# Fitting a minibinder to a Leminorella acetyltransferase domain

A tryptophan stands out on a helix of our target, an N-acetyltransferase domain-containing protein from Leminorella. Leucines, a tyrosine and several acidic residues extend the site, which an 84-residue minibinder meets with its second and third helices.

Target: MNVILVKTEPDDVWLAESLSQYNTADYYAKYGISWKTHLFTTNWEMRENYRVVYDDTHVGFLMLEAEPESGELYIHDLQLDKAYQRRGIGSQVLTLIERLARQREIQHLRLSVFIDSPAQALYGSRGFVVVNQNESRVSLYKRL

Starting binder: SQQEALKFAKEIIDILKADAMNFLAEAKKKGSVDRKKFKKHLDTMVAFFNFMKASGKLNKELEDKLLSHLFKSMVDLIKEYNEI

This is the structural model for those sequences.
């Protein structure tokens, strides 16, 4: 496996926001959602954040939240630079997340994506199922 | 051409990156970095990218290539910044 997760530095938030905003801009426009920096940075400060490193190259970010009381791990954001998408890196990141969850005795993985995001195919291929949906997003779930 | 527009845009990002690297090199000599001034260097690079995106001179594929170039440049800069 040639993907690792490296804990972020605080000002990595500038890179993470730029990448997330660009990757989601078309969805935000389509669904009439305004990007709010203070919301992104507040969530970043409250979450467990990682650089995604592929063959010594920093290619993206991962934002997690563990809730031990309910045995839940939330994938709040997983963003890869477009040049590194569709190369199996996302699947390798999910393998690392599942390993981390098992080590912490967490059995429930949750996330949401935009309805028309191709990321649904990645999560579906990894055993996630749709458990809720609104006008713009689906909620996905996997029991480990 | 769209390939010439991409090449030009990458050259501009490279110039902005070099300016930011010079700023960091001087900050490293001093042992401290003005966080606001460094952020302004990054903001200038992002603003140029957004200008190119809004210009319509790049199709989506080439826009994505320019973003990847920007992202890698900012990664290099943040790495140097974090070492100070």
């Amino acid at each position: 496996m040639n993907v690792i997760l490296v804990k972020t530095e605080p000002d990595d938030v500038w890179l993470a926001e730029s990448l997330s905003q660009y990757n989601t801009a078309d969805y935000y426009a389509k669904y009439g959602i305004s990007w709010k920096t203070h919301l992104f940075t507040t969530n970043w400060e409250m979450r467990e954040n990682y650089r995604v490193v592929y063959d010594d190259t920093h290619v993206g970010f991962l934002m997690l939240e563990a809730e031990p009381e309910s045995g839940e791990l939330y994938i709040h954001d997983l963003q890869l630079d477009k040049a590194y998408q569709r190369r199996g890196i996302g699947s390798q990141v999910l393998t690392l997340i599942e390993r981390l969850a098992r080590q912490r005795e967490i059995q429930h993985l949750r996330l949401s994506v935009f309805i028309d995001s191709p990321a649904q195919a990645l999560y579906g291929s990894r055993g996630f199922v749709v458990v809720n949906q609104n006008e713009s997003r689906v909620s996905l779930y996997k029991r480990l | 051409s769209q390939q010439e527009a991409l090449k030009f845009a990458k050259e501009i990002i490279d110039i902005l990156k070099a300016d930011a690297m010079n700023f960091l090199a001087e900050a490293k000599k001093k042992g401290s970095v003005d966080r606001k001034k460094f952020k302004k260097h990054l903001d200038t690079m992002v603003a140029f990218f957004n200008f190119m995106k809004a210009s319509g001179k790049l199709n989506k594929e080439l826009e994505d290539k320019l973003l990847s170039h920007l992202f890698k440049s900012m990664v290099d800069l943040i790495k140097e910044y974090n070492e100070i």

Every structure and binding effect described here is computed rather than measured. Each candidate mutates the best design so far and is compared with it; mutations carry forward only where stated.

## 1. Glu63Phe + Phe71His

On helix 3, Glu63 hydrogen-bonds to target Tyr22, while Phe71 nestles among target Leu15, Leu19, Val59, Phe61 and Asp81. Is this candidate a poorer binder than the starting design?

Prediction: Yes, far poorer. No reliable complex emerges, perhaps because histidine is too polar for that largely hydrophobic patch.

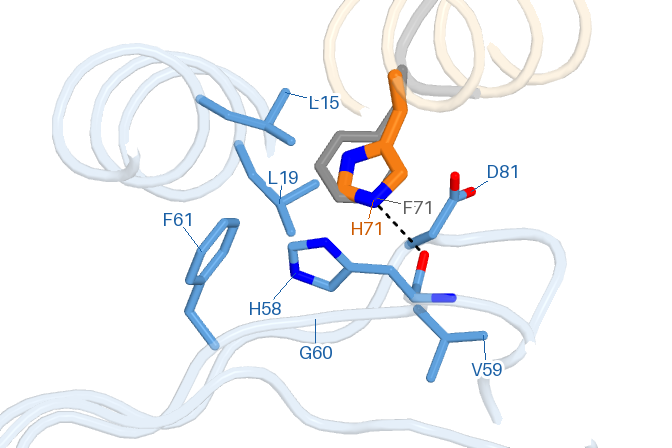
Phe71His near target Leu15, Leu19 and Phe61, with the old side chain gray, the new orange and the target blue. Only one of the repeated predictions is pictured each time, with dashes for its possible hydrogen bonds; the text follows the consensus of the predictions, so the two can differ.

## 2. Arg35Thr + Asp64Ile + Ile78Leu + Asn82His

Arg35 salt-bridges target Asp11, Asp64 hydrogen-bonds to target Tyr22, Ile78 touches target Trp14 and Leu15, and Asn82 meets target Glu9. What's the verdict?

Prediction: Unfavourable, with much weaker binding. The binder's placement is uncertain; losing the polar links may contribute.

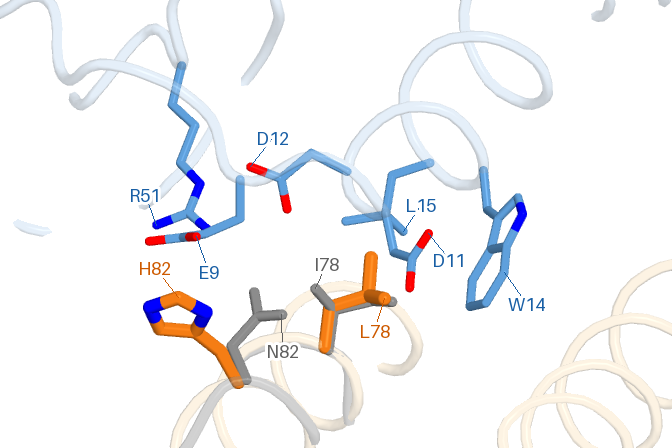
Ile78Leu + Asn82His, overlaid on the earlier pose, near target Glu9, Trp14 and Leu15.

## 3. Leu42Ile + Met74Tyr

Leu42, on helix 2, rests against target Trp14, and Met74, on helix 3, against target Leu15. Claim: binding stays about equal. True or false?

Prediction: False; the candidate binds far worse. Its position is unresolved, though altered branching and added bulk could spoil the fit.

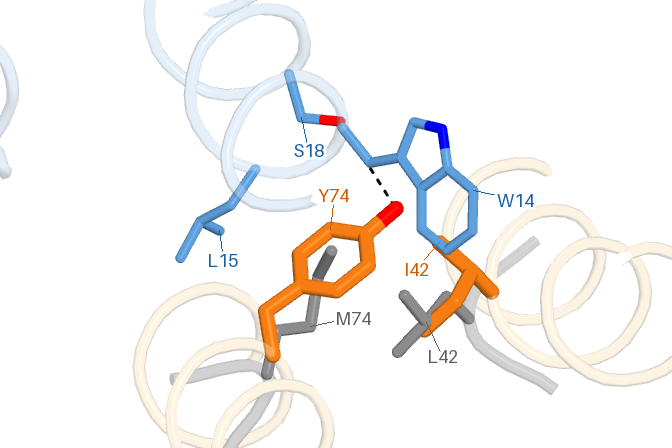
Leu42Ile + Met74Tyr beside target Trp14, Leu15 and Ser18.

## 4. Arg35Gln + Phe38Arg + Lys60Phe + Tyr81Leu

Arg35, Phe38 and Tyr81 surround target Trp14, while Lys60 bonds with target Tyr22 and Asp26. Can you tell me whether these mutations improve or worsen binding?

Prediction: They worsen it greatly. No dependable arrangement appears, plausibly because aromatic packing and salt bridges go together.

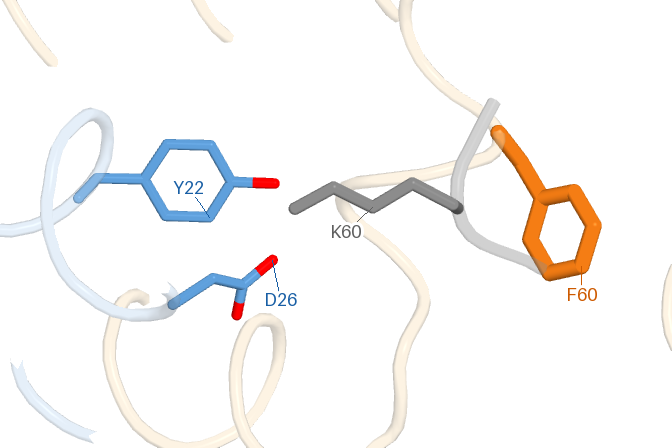
Lys60Phe, overlaid on the earlier pose, near target Tyr22 and Asp26.

## 5. Asp64Glu + Ile78Gly

Asp64 contacts target Tyr22 and Lys82; Ile78 covers target Trp14 and Leu15. Is this candidate a poorer binder than the best design so far?

Prediction: Yes, much poorer, with no clear docking. Glycine removes a packing side chain and may loosen helix 3.

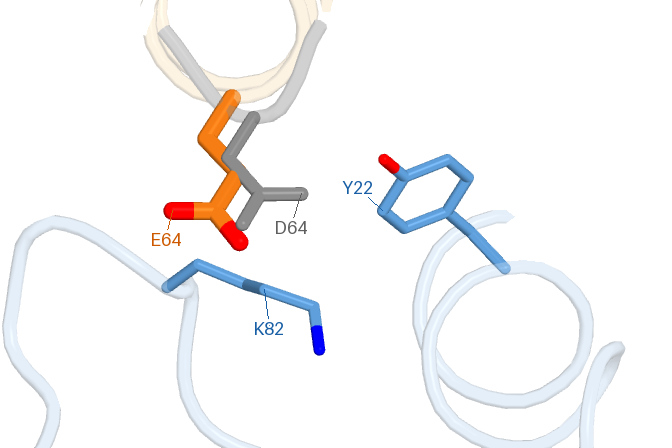
Asp64Glu beside target Tyr22 and Lys82.

## 6. Lys53Arg + Glu63Asp + Phe71Leu + Lys72Gln

Lys53 and Glu63 meet target Tyr22, Phe71 occupies the hydrophobic patch, and Lys72 has no lasting partner. What's the verdict?

Prediction: Strongly unfavourable. Arg53 still touches target Tyr22, but Asp63 only grazes it, as Gln72 does target Thr57. Leu71 retains just target Leu19, and binder Tyr81 disengages. The shorter side chains probably reach too little surface.

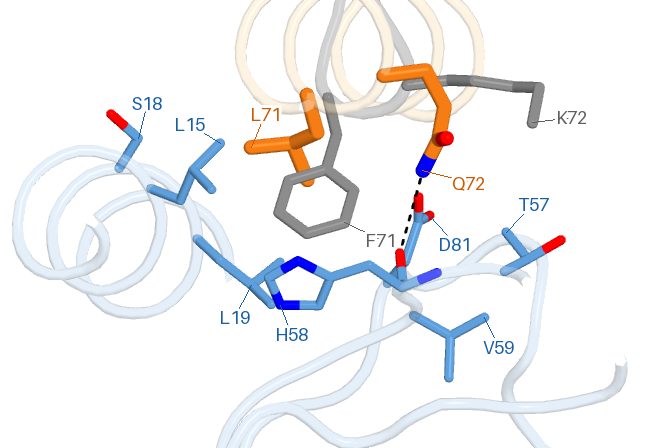
Phe71Leu + Lys72Gln near target Leu19, Thr57 and Val59.

## 7. Phe23Trp + Val33Ala + Ile78Ala + Glu83Lys

Only Ile78 steadily touches the target, at Trp14 and Leu15. Claim: this candidate and the best design so far bind about equally. True or false?

Prediction: True, about equally. Ala78 keeps target Leu15, although it and binder Tyr81 lose target Trp14. Bulk at position 78 seems dispensable.

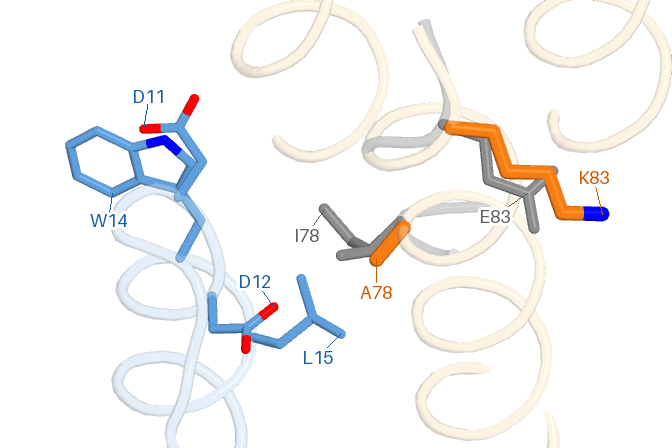
Ile78Ala + Glu83Lys with target Trp14 and Leu15.

## 8. Arg35Gln + Lys60Leu

Arg35 and Lys60 form salt bridges with target Asp11 and Asp26, respectively. Does neutralising both improve or worsen binding?

Prediction: It worsens it sharply. No trustworthy complex results, suggesting that at least one of these charges helps position the binder.

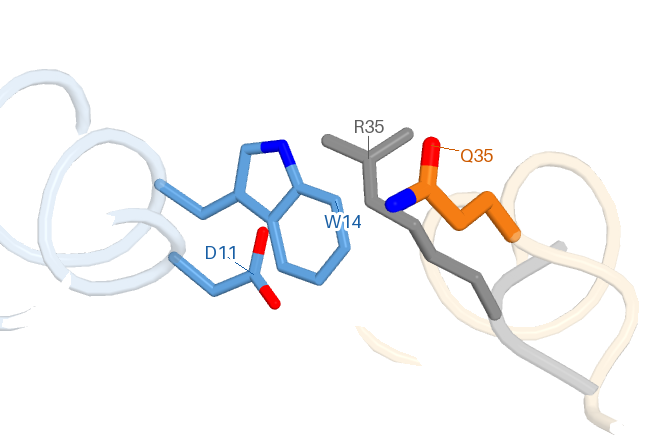
Arg35Gln beside target Asp11 and Trp14.

## 9. Lys39Met + Tyr81Trp

Both original residues lean on target Trp14, and Tyr81 hydrogen-bonds to target Asp11. Is this candidate a poorer binder?

Prediction: Yes, far poorer, and its placement is unsettled. Tryptophan lacks tyrosine's hydroxyl and might crowd this corner, though either mutation could be responsible.

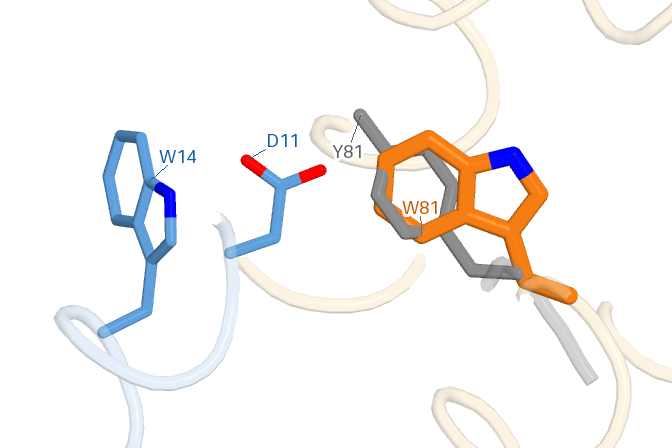
Tyr81Trp beside target Asp11 and Trp14.

## 10. Phe38Trp + Leu42Phe + Lys53Phe + Ile78Lys

Phe38, Leu42 and Ile78 flank target Trp14; Lys53 lies against target Tyr22. What's the verdict?

Prediction: Unfavourable, with much weaker binding and no convincing complex. Larger rings and a new charge may disrupt packing around the target's tryptophan.

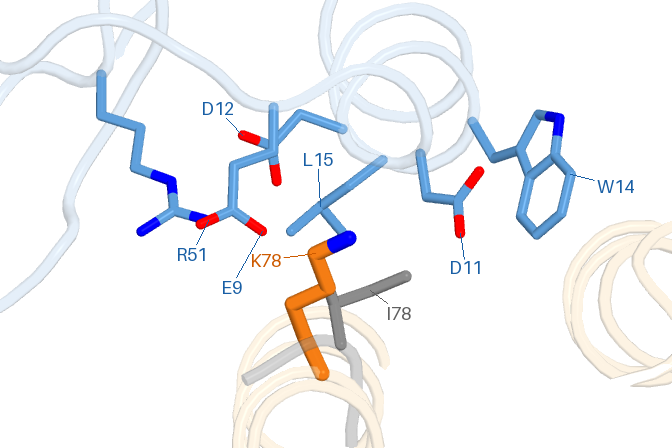
Ile78Lys near target Asp11, Asp12, Trp14 and Leu15.

## 11. Gln3Glu + Val33Ala + Ser73Ala + Glu83Ala

None of these residues consistently touches the target. Claim: binding stays about equal. True or false?

Prediction: False; the candidate binds far worse. The new residues remain off the interface, yet binder Tyr81 loses target Asp11 and Trp14, while binder Asp64 and Phe71 gain contacts. The contacts do not explain how the mutations cause this.

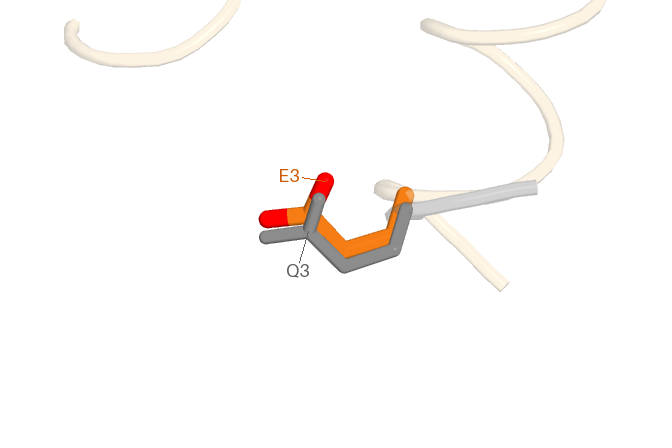
Gln3Glu, with no target residue close enough to draw.

## 12. Leu67Ile + Met74Tyr

Along helix 3, Leu67 touches target Tyr22 and Met74 touches target Leu15. Can you tell me whether this pair improves or worsens binding?

Prediction: It worsens it. Both replacements keep their partners, but binder Lys53, Ile78 and Tyr81 lose packing, suggesting that the new shapes shift the fit.

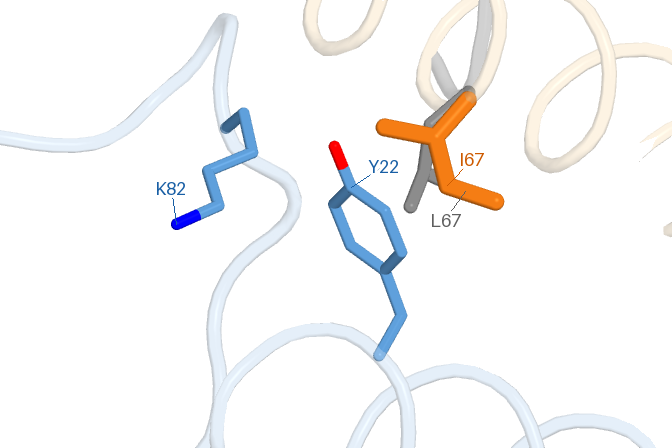
Leu67Ile near target Tyr22 and Lys82.

## 13. Glu63Trp + Leu67Phe

Glu63 hydrogen-bonds to target Tyr22, and Leu67 sits against the same residue. Is this candidate a poorer binder?

Prediction: No, it is a far better binder. Phe67 spans target Ser18, Leu19 and Tyr22. Binder Trp63 and Asp64 make backbone hydrogen bonds with that tyrosine, although binder Lys53 loses its packing and Lys60 its salt bridge. The broader ring at 67 plausibly fills space that leucine leaves open. Both mutations carry forward.

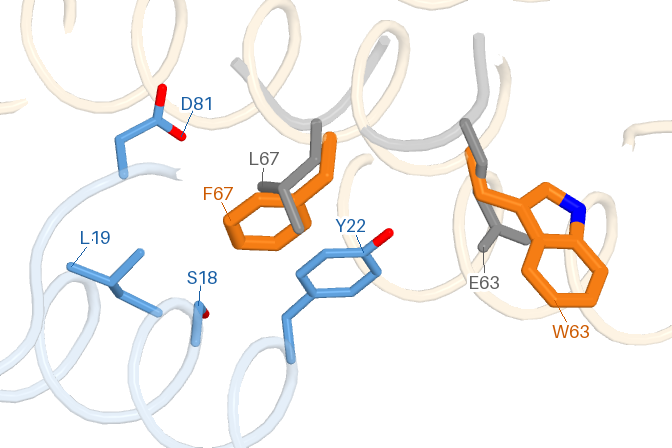
Glu63Trp + Leu67Phe beside target Ser18, Leu19 and Tyr22.

## 14. Lys40Glu + Trp63Glu + Ile78Ala + Asn82Arg

Lys40 has no regular partner, Trp63 has its backbone bond with target Tyr22, Ile78 now only brushes target Asp11 and Asp12, and Asn82 touches target Glu9. What's the verdict?

Prediction: Favourable: binding improves. Glu63 touches and hydrogen-bonds to target Tyr22, Ala78 meets target Leu15, and Arg82 salt-bridges target Asp12 despite nearby target Arg51. Binder Lys60 and Asp64 pair with target Asp26 and Lys82, respectively. Better charge matching may explain the gain, though no mutation is isolated. All four carry forward.

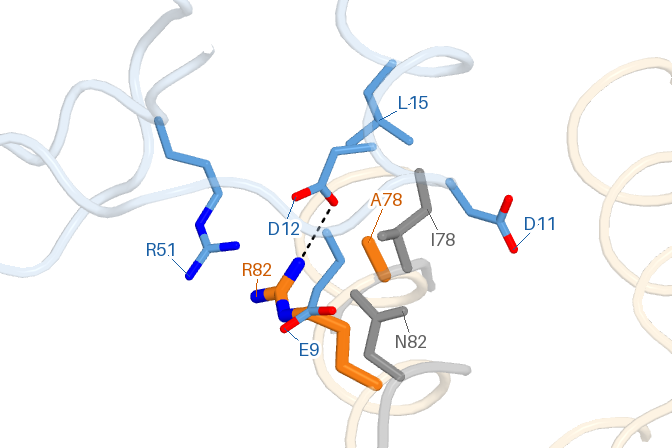
Ile78Ala + Asn82Arg near target Glu9, Asp12, Leu15 and Arg51.

## 15. Lys53Trp + Tyr81Lys

Lys53 skims target Tyr22 and Ala25; Tyr81 engages target Asp11 and Trp14. Claim: binding stays about equal. True or false?

Prediction: True, about equal. Trp53 settles against target Tyr22 and Ala25, and Lys81 salt-bridges target Asp11, but binder Glu63 and Ala78 lose contacts. Gains and losses apparently cancel, and neither mutation is kept.

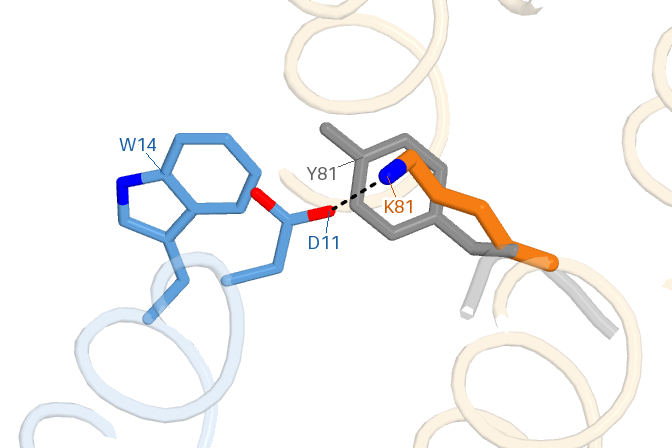
Tyr81Lys beside target Asp11 and Trp14.

## 16. Arg35Phe + Phe38Leu + Ala78Val + Tyr81Phe

Arg35 and Tyr81 bond with target Asp11, Phe38 touches target Trp14, and Ala78 touches target Leu15. Do these mutations improve or worsen binding?

Prediction: They worsen it greatly. Val78 keeps its partner, but Leu38 disengages, and neither new phenylalanine ring can hydrogen-bond to target Asp11. Fresh contacts with target Trp14 elsewhere seem unable to compensate.

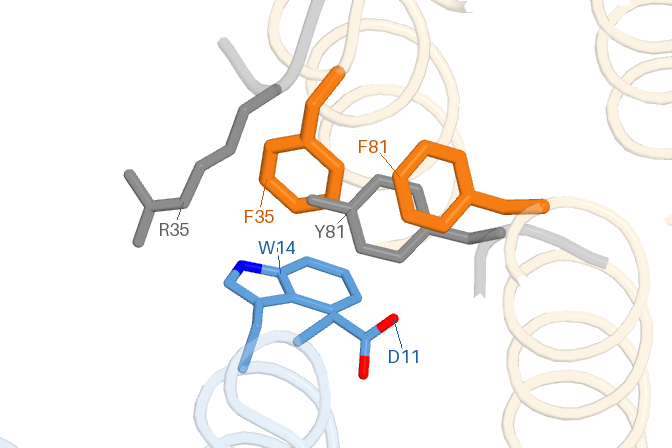
Arg35Phe + Tyr81Phe beside target Asp11 and Trp14.

## 17. Lys53Glu + Phe67Ser

Lys53 lightly contacts target Tyr22 and Ala25, while Phe67 covers target Ser18, Leu19 and Tyr22. Is this candidate a poorer binder?

Prediction: Yes, a poorer binder. Ser67 retains only target Tyr22, which Glu53 hardly reaches. Binder Glu63 loses that tyrosine, and binder Asp64 its salt bridge. Removing the ring is a likely contributor.

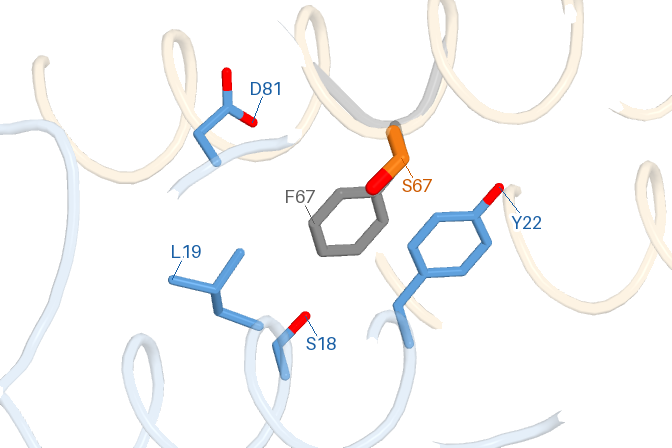
Phe67Ser beside target Ser18, Leu19 and Tyr22.

## What this target wants

Candidate 14 is the overall best, predicted to bind far better than the start, with a confidently modelled interface. Its net changes are Lys40Glu + Leu67Phe + Ile78Ala + Asn82Arg.

Final binder: SQQEALKFAKEIIDILKADAMNFLAEAKKKGSVDRKKFKEHLDTMVAFFNFMKASGKLNKELEDKLFSHLFKSMVDLAKEYREI

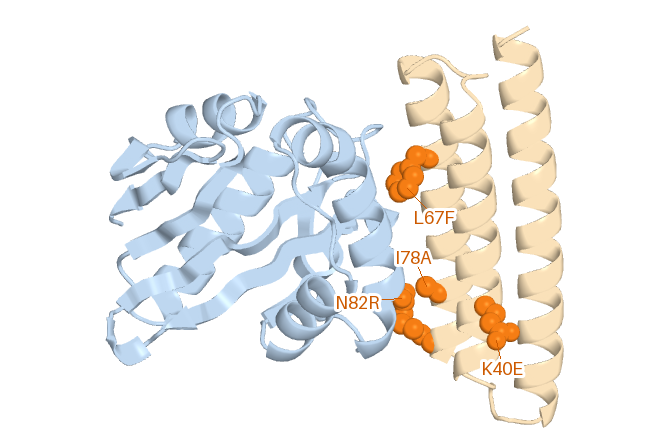
The final complex, target pale blue and binder pale orange, with side chains that differ from the start as orange spheres.

The predictions favor an aromatic centre on helix 3: binder Phe67 across target Ser18, Leu19 and Tyr22, and binder Phe71 against target Leu19, Val59 and Phe61. Binder Phe38, Lys39, Leu42 and Tyr81 cradle target Trp14, while binder Met74 and a small Ala78 suffice beside target Leu15.

Around this centre they favor complementary polar groups: binder Arg35 and a hydrogen-bond donor at 81 for target Asp11, binder Arg82 for target Asp12, binder Lys60 for target Asp26, and binder Glu63 and Asp64 around target Tyr22 and Lys82.

They discourage shrinking the central rings, crowding the target's tryptophan, placing tyrosine at binder position 74, and stripping the target's acidic residues of their partners. Because every candidate combines mutations, these preferences for individual positions remain inferences.